The starting design was an antibody Fv against phosphopantetheine adenylyltransferase from Actinomycetes, an enzyme of coenzyme A biosynthesis.

Target: MRVCCPGSFDPVTNGHIDVFTRAARMFDEVTVLVTYNPNKSGLFTPQERIDLIQGALADHGGPEVSKITVDTWDSLLVDYLSDHEIPALVKGLRSSLDYEYELPMAQMNQRLTGVDTFFLLTDPKYGYVSSSICKEVAKYGGDVHGLLPENVADAVAERYRAD

Starting design: VH: EVQLVESGGGLVQPGGSLRLSCAASGFTVSNYSMHWVRQATGKGLEWVSGIYARDITEYPDSVKGRFTISRENAKNSLYLQMNSLRAGDTAVYYCARDPNMMTLDKLGFDVWGQGTTVTVSS VL: DIQMTQSPSTLSASVGDRVTITCRASQSVGLVLAWYQQKPGKAPKLLIYKASSLESGVPSRFSGSGSGTEFTLTISSLQPDDFATYYCKQELLISTFGQGTKVEIK

Here is the predicted structure of the unmutated complex.
Amino acid sequence: MRVCCPGSFDPVTNGHIDVFTRAARMFDEVTVLVTYNPNKSGLFTPQERIDLIQGALADHGGPEVSKITVDTWDSLLVDYLSDHEIPALVKGLRSSLDYEYELPMAQMNQRLTGVDTFFLLTDPKYGYVSSSICKEVAKYGGDVHGLLPENVADAVAERYRAD
Amino acid sequence: EVQLVESGGGLVQPGGSLRLSCAASGFTVSNYSMHWVRQATGKGLEWVSGIYARDITEYPDSVKGRFTISRENAKNSLYLQMNSLRAGDTAVYYCARDPNMMTLDKLGFDVWGQGTTVTVSS
Amino acid sequence: DIQMTQSPSTLSASVGDRVTITCRASQSVGLVLAWYQQKPGKAPKLLIYKASSLESGVPSRFSGSGSGTEFTLTISSLQPDDFATYYCKQELLISTFGQGTKVEIK
């Protein structure tokens, strides 16, 4: 079965990498799909996000990494899934609050597109890790190594130093 | 610049028909969930139609069977066909955008037009 | 349909006051709730989505909380620009607004 892990990944976190690699152990193919709103700028461009994810996966290693493809999409998600014959999404859950949002979203997506969502429980050590928290920590000069992949942590530190 | 501009409002008799248009600029209308919301003078907001991925449409019971939402991708425009109009349909009609289908991480009407006025009067 | 009930319907307050508006859903909506601000003669403006996430450009004095059936919008220190009508809206497929809360100058 082919599955998709969609998200903005601006930037990708260790929690995301954990989800991608666990999905790759359970499913035949995993597409990590960088989705973005072209009307909003992020910390990184879509191509930069792809490069950071690919670097993080290469550093992680393991045979399952060969089953992971990273791509970007600037249009309707369901069109990508249909074009690539992907029947399901995989998302990580960090807490019960994540579920309070992700459950209604999954139900709406099933109703509107027929696409099902699998949930993976995030390793508890990543329970507080998000792209937004990591950006906030780095903005105030905090160290994000250990929260983000090493290449990503370096890129985030460099981006805020250039400011 | 992201913008929505409604047109086509006016005075119409009960039982009549009217077609509202909403021109979008700065984004592709077919990539978003698009909606119509109305507000009668001195009253609250009422959602009256939505169009989603794969042109799935939804309506509240108050307008179901009388109103039809549609879009025309070539003109980057949203429409509301209103038939069998009643005095209770008198309102300002707004079109609105929801980014849900693009990002899957946000629900909310982040772009609104200025509204167009529909008056149903005998 | 999920009914949304706001409390109070009208609220009188002074600049600098802490203002709290509540919204109750007839059944659980999880975190799928947004808050909108509307000034007379203007279209609504999104303030908060996902119950507690601030929309870009919204002042930090606005905050949202709650989940399931009970939600709160708070303005920590009311400013002159904040006198408006506020609506909650559940953002599910058949969406519904609350009836609105008008915040007036005392």

Numbering runs sequentially along each chain. Every structure and binding effect here was a computational call on a modelled interface, and nothing was measured.

The Fv spanned target loops and a neighbouring helical face. VH Y32 hydrogen bonded to target loop residues N37 and N39, while VH M101 and M102 lay against the target's P38 and D74 to L76. On the helical side, VL L31, V32 and K50 surrounded target Y101, and VH L107 covered target M105 and M108. VH R54 and E58 formed salt bridges with target D79 and R111, respectively.

## Candidate 1: VL 91

There was reason to expect weaker binding after swapping E to Q at VL position 91. This CDR-L3 glutamate only grazed target M108, and glutamine made no lasting contact, although VL L92 settled against target P104. Losing the charge may have mattered, but these contacts did not explain the drop.

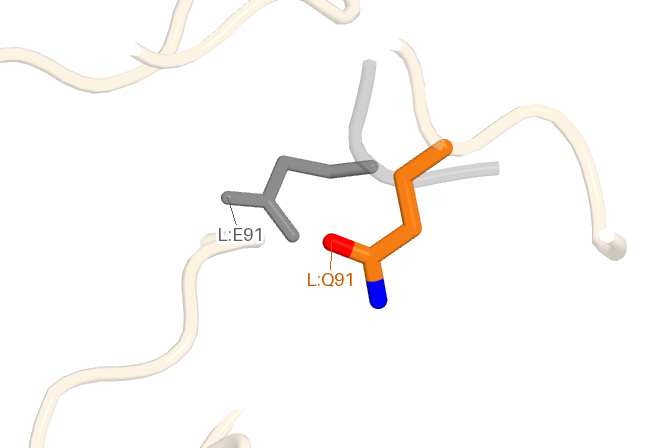
E to Q at VL 91, old side chain gray and new orange, with no target residue (blue in these close-ups) near enough to draw. Throughout, dashed lines are the polar contacts of just the one model drawn; the text goes by what most predictions agree on, which may be fewer bonds.

## Candidate 2: VH 105 and 107

Following D to P at VH position 105 and L to F at VH position 107, predicted binding was severely impaired. D105 had brushed target Y101, while L107 had bonded to it through the backbone and covered target M105 and M108. The variant could not be placed reliably. Proline may have distorted CDR-H3, or phenylalanine crowded the helix, but the effects could not be separated.

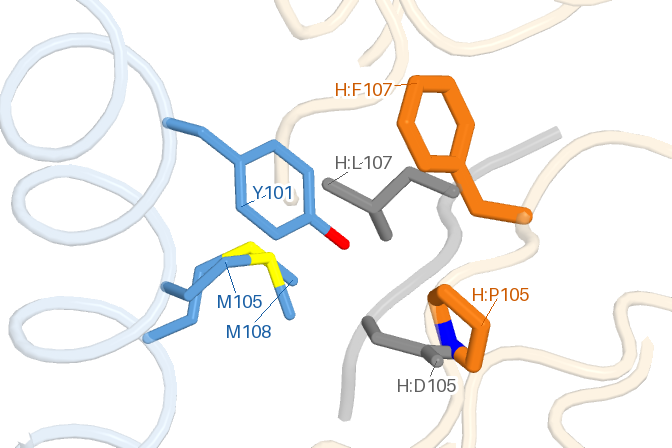
D to P at VH 105 and L to F at VH 107, with target Y101, M105 and M108.

## Candidate 3: VL 29

With V to I at VL position 29, the modelled complex stayed about as strong as before. Valine had no regular target contact, and isoleucine just reached target P104, while VH N31 lost its hydrogen bond to target S75. The extra carbon apparently added little, and the parent sequence was retained.

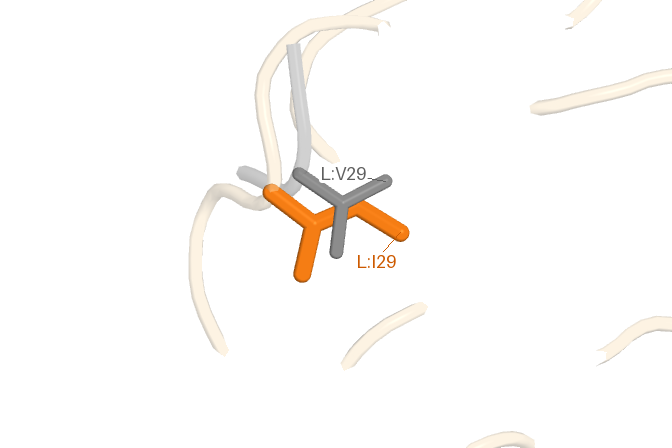
V to I at VL 29, with no target residue close enough to draw.

## Candidate 4: VL 50

For K to M at VL position 50, the computed call was weaker binding than the parent sequence. The CDR-L2 lysine had rested against target Y101, and methionine left the binding pose uncertain. Both are long and flexible, so the positive charge may have mattered, perhaps through attraction to the aromatic ring.

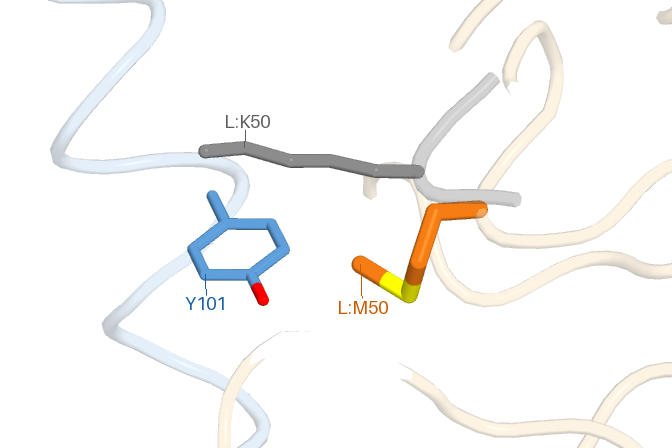
K to M at VL 50, with target Y101.

## Candidate 5: VL 32

Judged against the parent sequence, V to Y at VL position 32 gave a looser predicted hold. Valine had fitted against target Y101 and P104, whereas the tyrosine variant had no dependable pose. A large ring was probably too much for a space suited to a compact side chain.

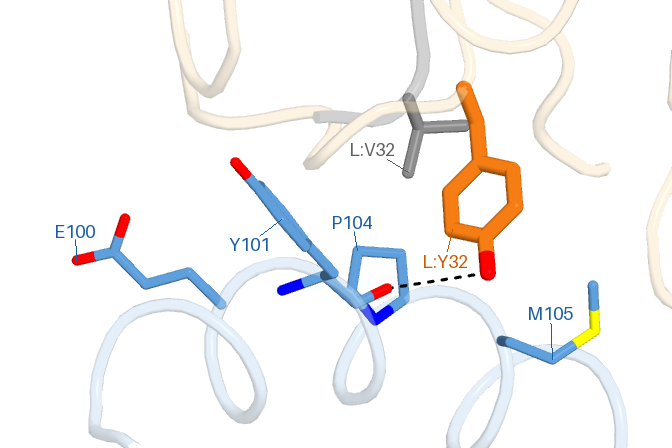
V to Y at VL 32, with target E100, Y101, P104 and M105.

## Candidate 6: VL 92

Swapping L to Y at VL position 92 was expected to weaken binding. Leucine had skimmed target P104 and M108. Tyrosine pressed against target P104 and Q107 and hydrogen bonded to the latter, but VL V32 lost contact with target Y101. The new contacts may have come at the cost of a better fit nearby.

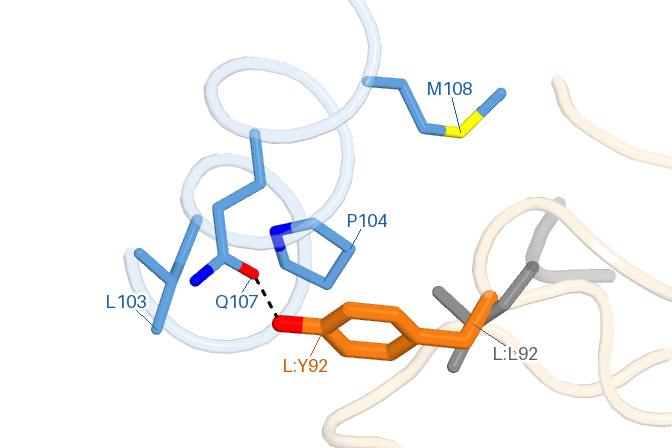
L to Y at VL 92, with target L103, P104, Q107 and M108.

## Candidate 7: VH 32

After Y to P at VH position 32, the complex showed impaired binding in the model. The CDR-H1 tyrosine had hydrogen bonded to target N37 and N39, and proline kept no contact. It lacks both the reach and the hydroxyl, which likely left that target loop less well anchored.

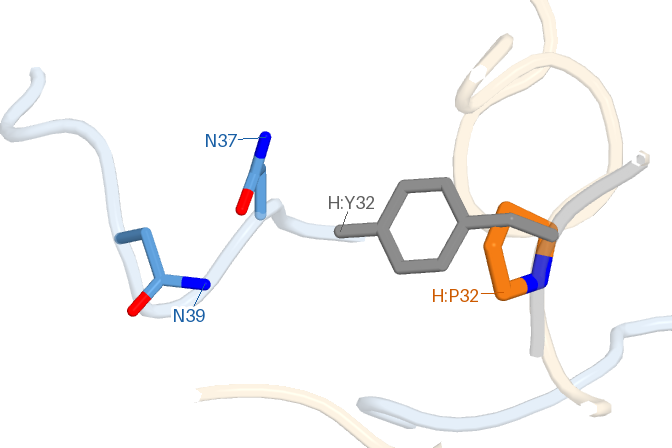
Y to P at VH 32, with target N37 and N39.

## Candidate 8: VH 105

Owing to D to E at VH position 105, the predicted complex strengthened. Aspartate had only brushed target Y101, whereas glutamate hydrogen bonded to the backbone of target S8. VH N31 also gained a bond to the backbone of target L76. An extra methylene plausibly let the same charge reach a partner. This became the parent sequence.

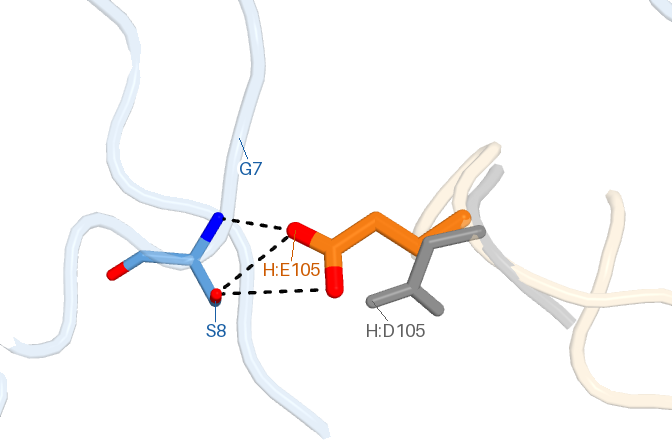
D to E at VH 105, with target G7 and S8.

## Candidate 9: VL 31

The computed call on L to A at VL position 31 was improved binding. Leucine had contacted target L97, E100 and Y101. Alanine gave up L97 but kept the others, including the backbone-to-backbone hydrogen bond with E100. A smaller side chain may have let CDR-L1 sit more comfortably against the helix. The swap was carried forward.

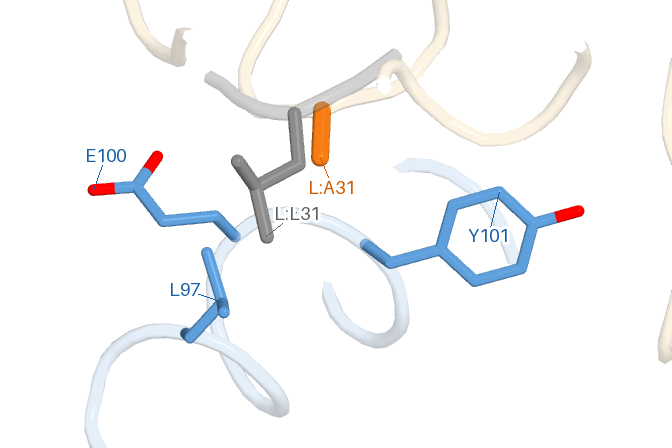
L to A at VL 31, with target L97, E100 and Y101.

## Candidate 10: VH 106 and VL 49

Against the parent sequence, K to R at VH position 106 with Y to F at VL position 49 gave a firmer predicted hold. Lysine had made only glancing contact with target Y101. Arginine bonded to it through the backbone and lay across target M105 and M108, the role VH L107 had played at the start. Neither residue at framework position VL 49 engaged the target steadily.

Elsewhere, VH E105 traded its bonds to target S8 for one to target Y101, VH L104 gained a backbone bond to target N109, and VH N31 bonded to target S75, while VH A53 left target L76. This suggested that CDR-H3 had reseated, though neither swap was tested alone. Both were kept.

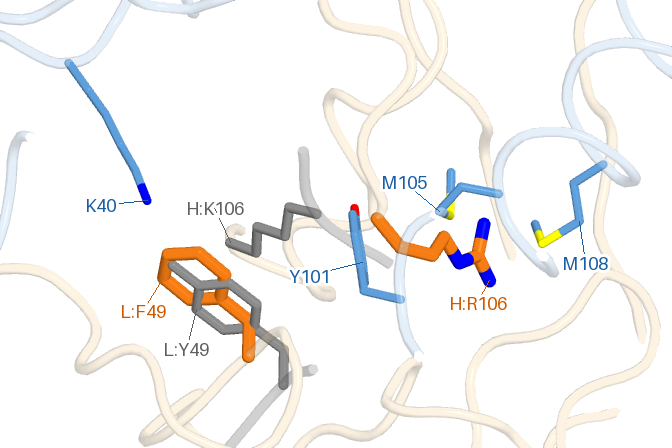
K to R at VH 106 and Y to F at VL 49, with target K40, Y101, M105 and M108.

## Candidate 11: VH 30 and 101

There was reason to expect weaker binding from S to A at VH position 30 together with M to F at VH position 101. Position 30 grazed target L76 either way. M101 had touched target L76 and L112 and shared a backbone hydrogen bond with target L77, but phenylalanine kept only L76. Bonds from VH G26 and Y32 to the target's asparagine loop also vanished. The rigid ring may have shifted the binder, although the serine swap could have contributed.

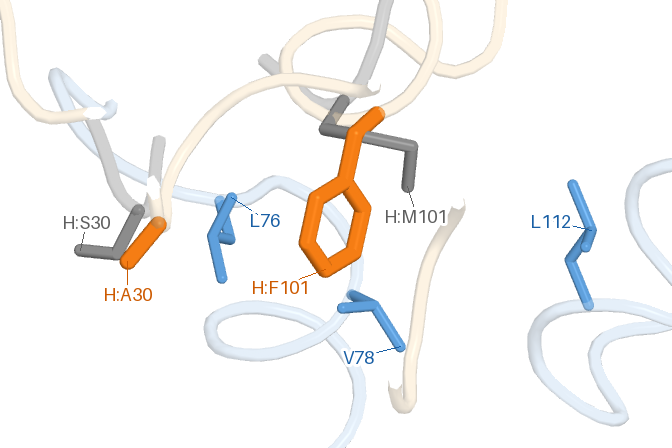
S to A at VH 30 and M to F at VH 101, with target L76, V78 and L112.

## Candidate 12: VH 99

Following P to K at VH position 99, modelled binding was impaired. Proline had lightly touched target N37, and lysine found no stable partner. VH V2 and Y32 lost their contacts with target N39, and VH N31 no longer nestled against target S75. Proline probably served mainly to shape CDR-H3.

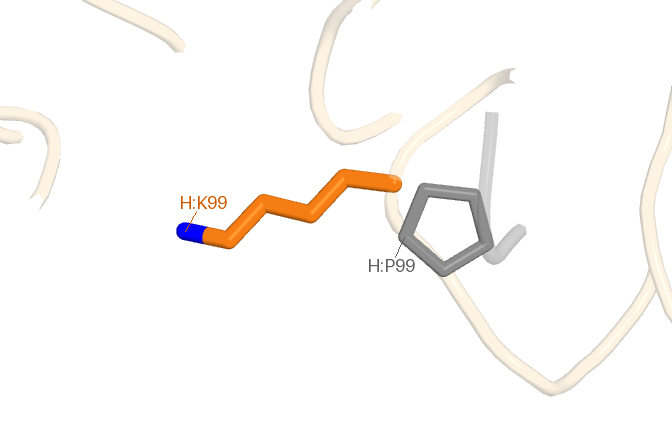
P to K at VH 99, with the old binder laid onto the new pose and no target residue close enough to draw.

## Candidate 13: VH 32

With Y to H at VH position 32, the computed complex weakened. Histidine kept none of tyrosine's bonds to target N37 and N39. VH D110 also lost target N37 and K40, and VH E105 lost its bond to target Y101. Taken with the proline result, this suggested that the site needed tyrosine's reach, since a shorter polar ring did not suffice.

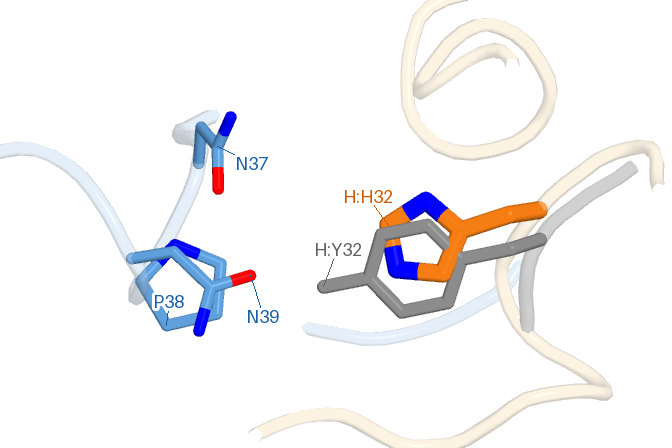
Y to H at VH 32, with target N37, P38 and N39.

## Candidate 14: VH 110

For D to S at VH position 110, predicted binding was essentially unchanged. Aspartate had hydrogen bonded to target N37 and formed a salt bridge with target K40, while serine bonded to target N39 instead. VH Y32 and P99 gained contact with target P38, as VH V2 and G26 lost target N39 and VH N31 eased off target S75. Gains and losses apparently balanced, and the parent sequence stayed.

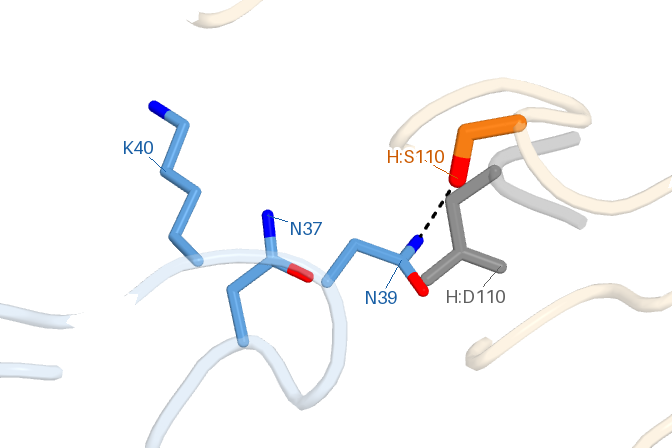
D to S at VH 110, with target N37, N39 and K40.

## What the predictions favor

The best design was candidate 10, with a confidently modelled interface and far better predicted binding than the start. It carried D to E at VH 105, K to R at VH 106, L to A at VL 31 and Y to F at VL 49.

Final design: VH: EVQLVESGGGLVQPGGSLRLSCAASGFTVSNYSMHWVRQATGKGLEWVSGIYARDITEYPDSVKGRFTISRENAKNSLYLQMNSLRAGDTAVYYCARDPNMMTLERLGFDVWGQGTTVTVSS VL: DIQMTQSPSTLSASVGDRVTITCRASQSVGAVLAWYQQKPGKAPKLLIFKASSLESGVPSRFSGSGSGTEFTLTISSLQPDDFATYYCKQELLISTFGQGTKVEIK

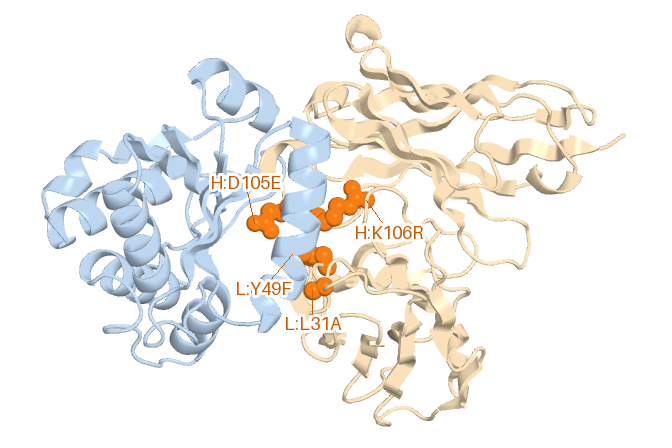
The whole final complex, target pale blue and binder pale orange, with side chains that differ from the start as orange spheres.

Around target E100 to M108, the predictions favored compact residues at VL 31 and 32, lysine at VL 50, glutamate at VH 105 and, as part of a pair, arginine at VH 106. At the target's asparagine loop they favored tyrosine at VH 32, with proline at VH 99 apparently supporting the fit. The salt bridge from VH D110 to target K40 appeared replaceable.

The best model also set flexible methionines at VH 101 and 102 against target D74 to L77, surrounded target L112 with VH Y52, VH I56 and VL L93, and paired VH E58 with target R111, though most of these were never varied.

The predictions argued against tyrosine at VL 32 or 92, against removing the charge at VL 50 or 91, and against shortening VH 32. Pairs that put phenylalanine at VH 101, or proline at VH 105 with phenylalanine at VH 107, were also disfavored.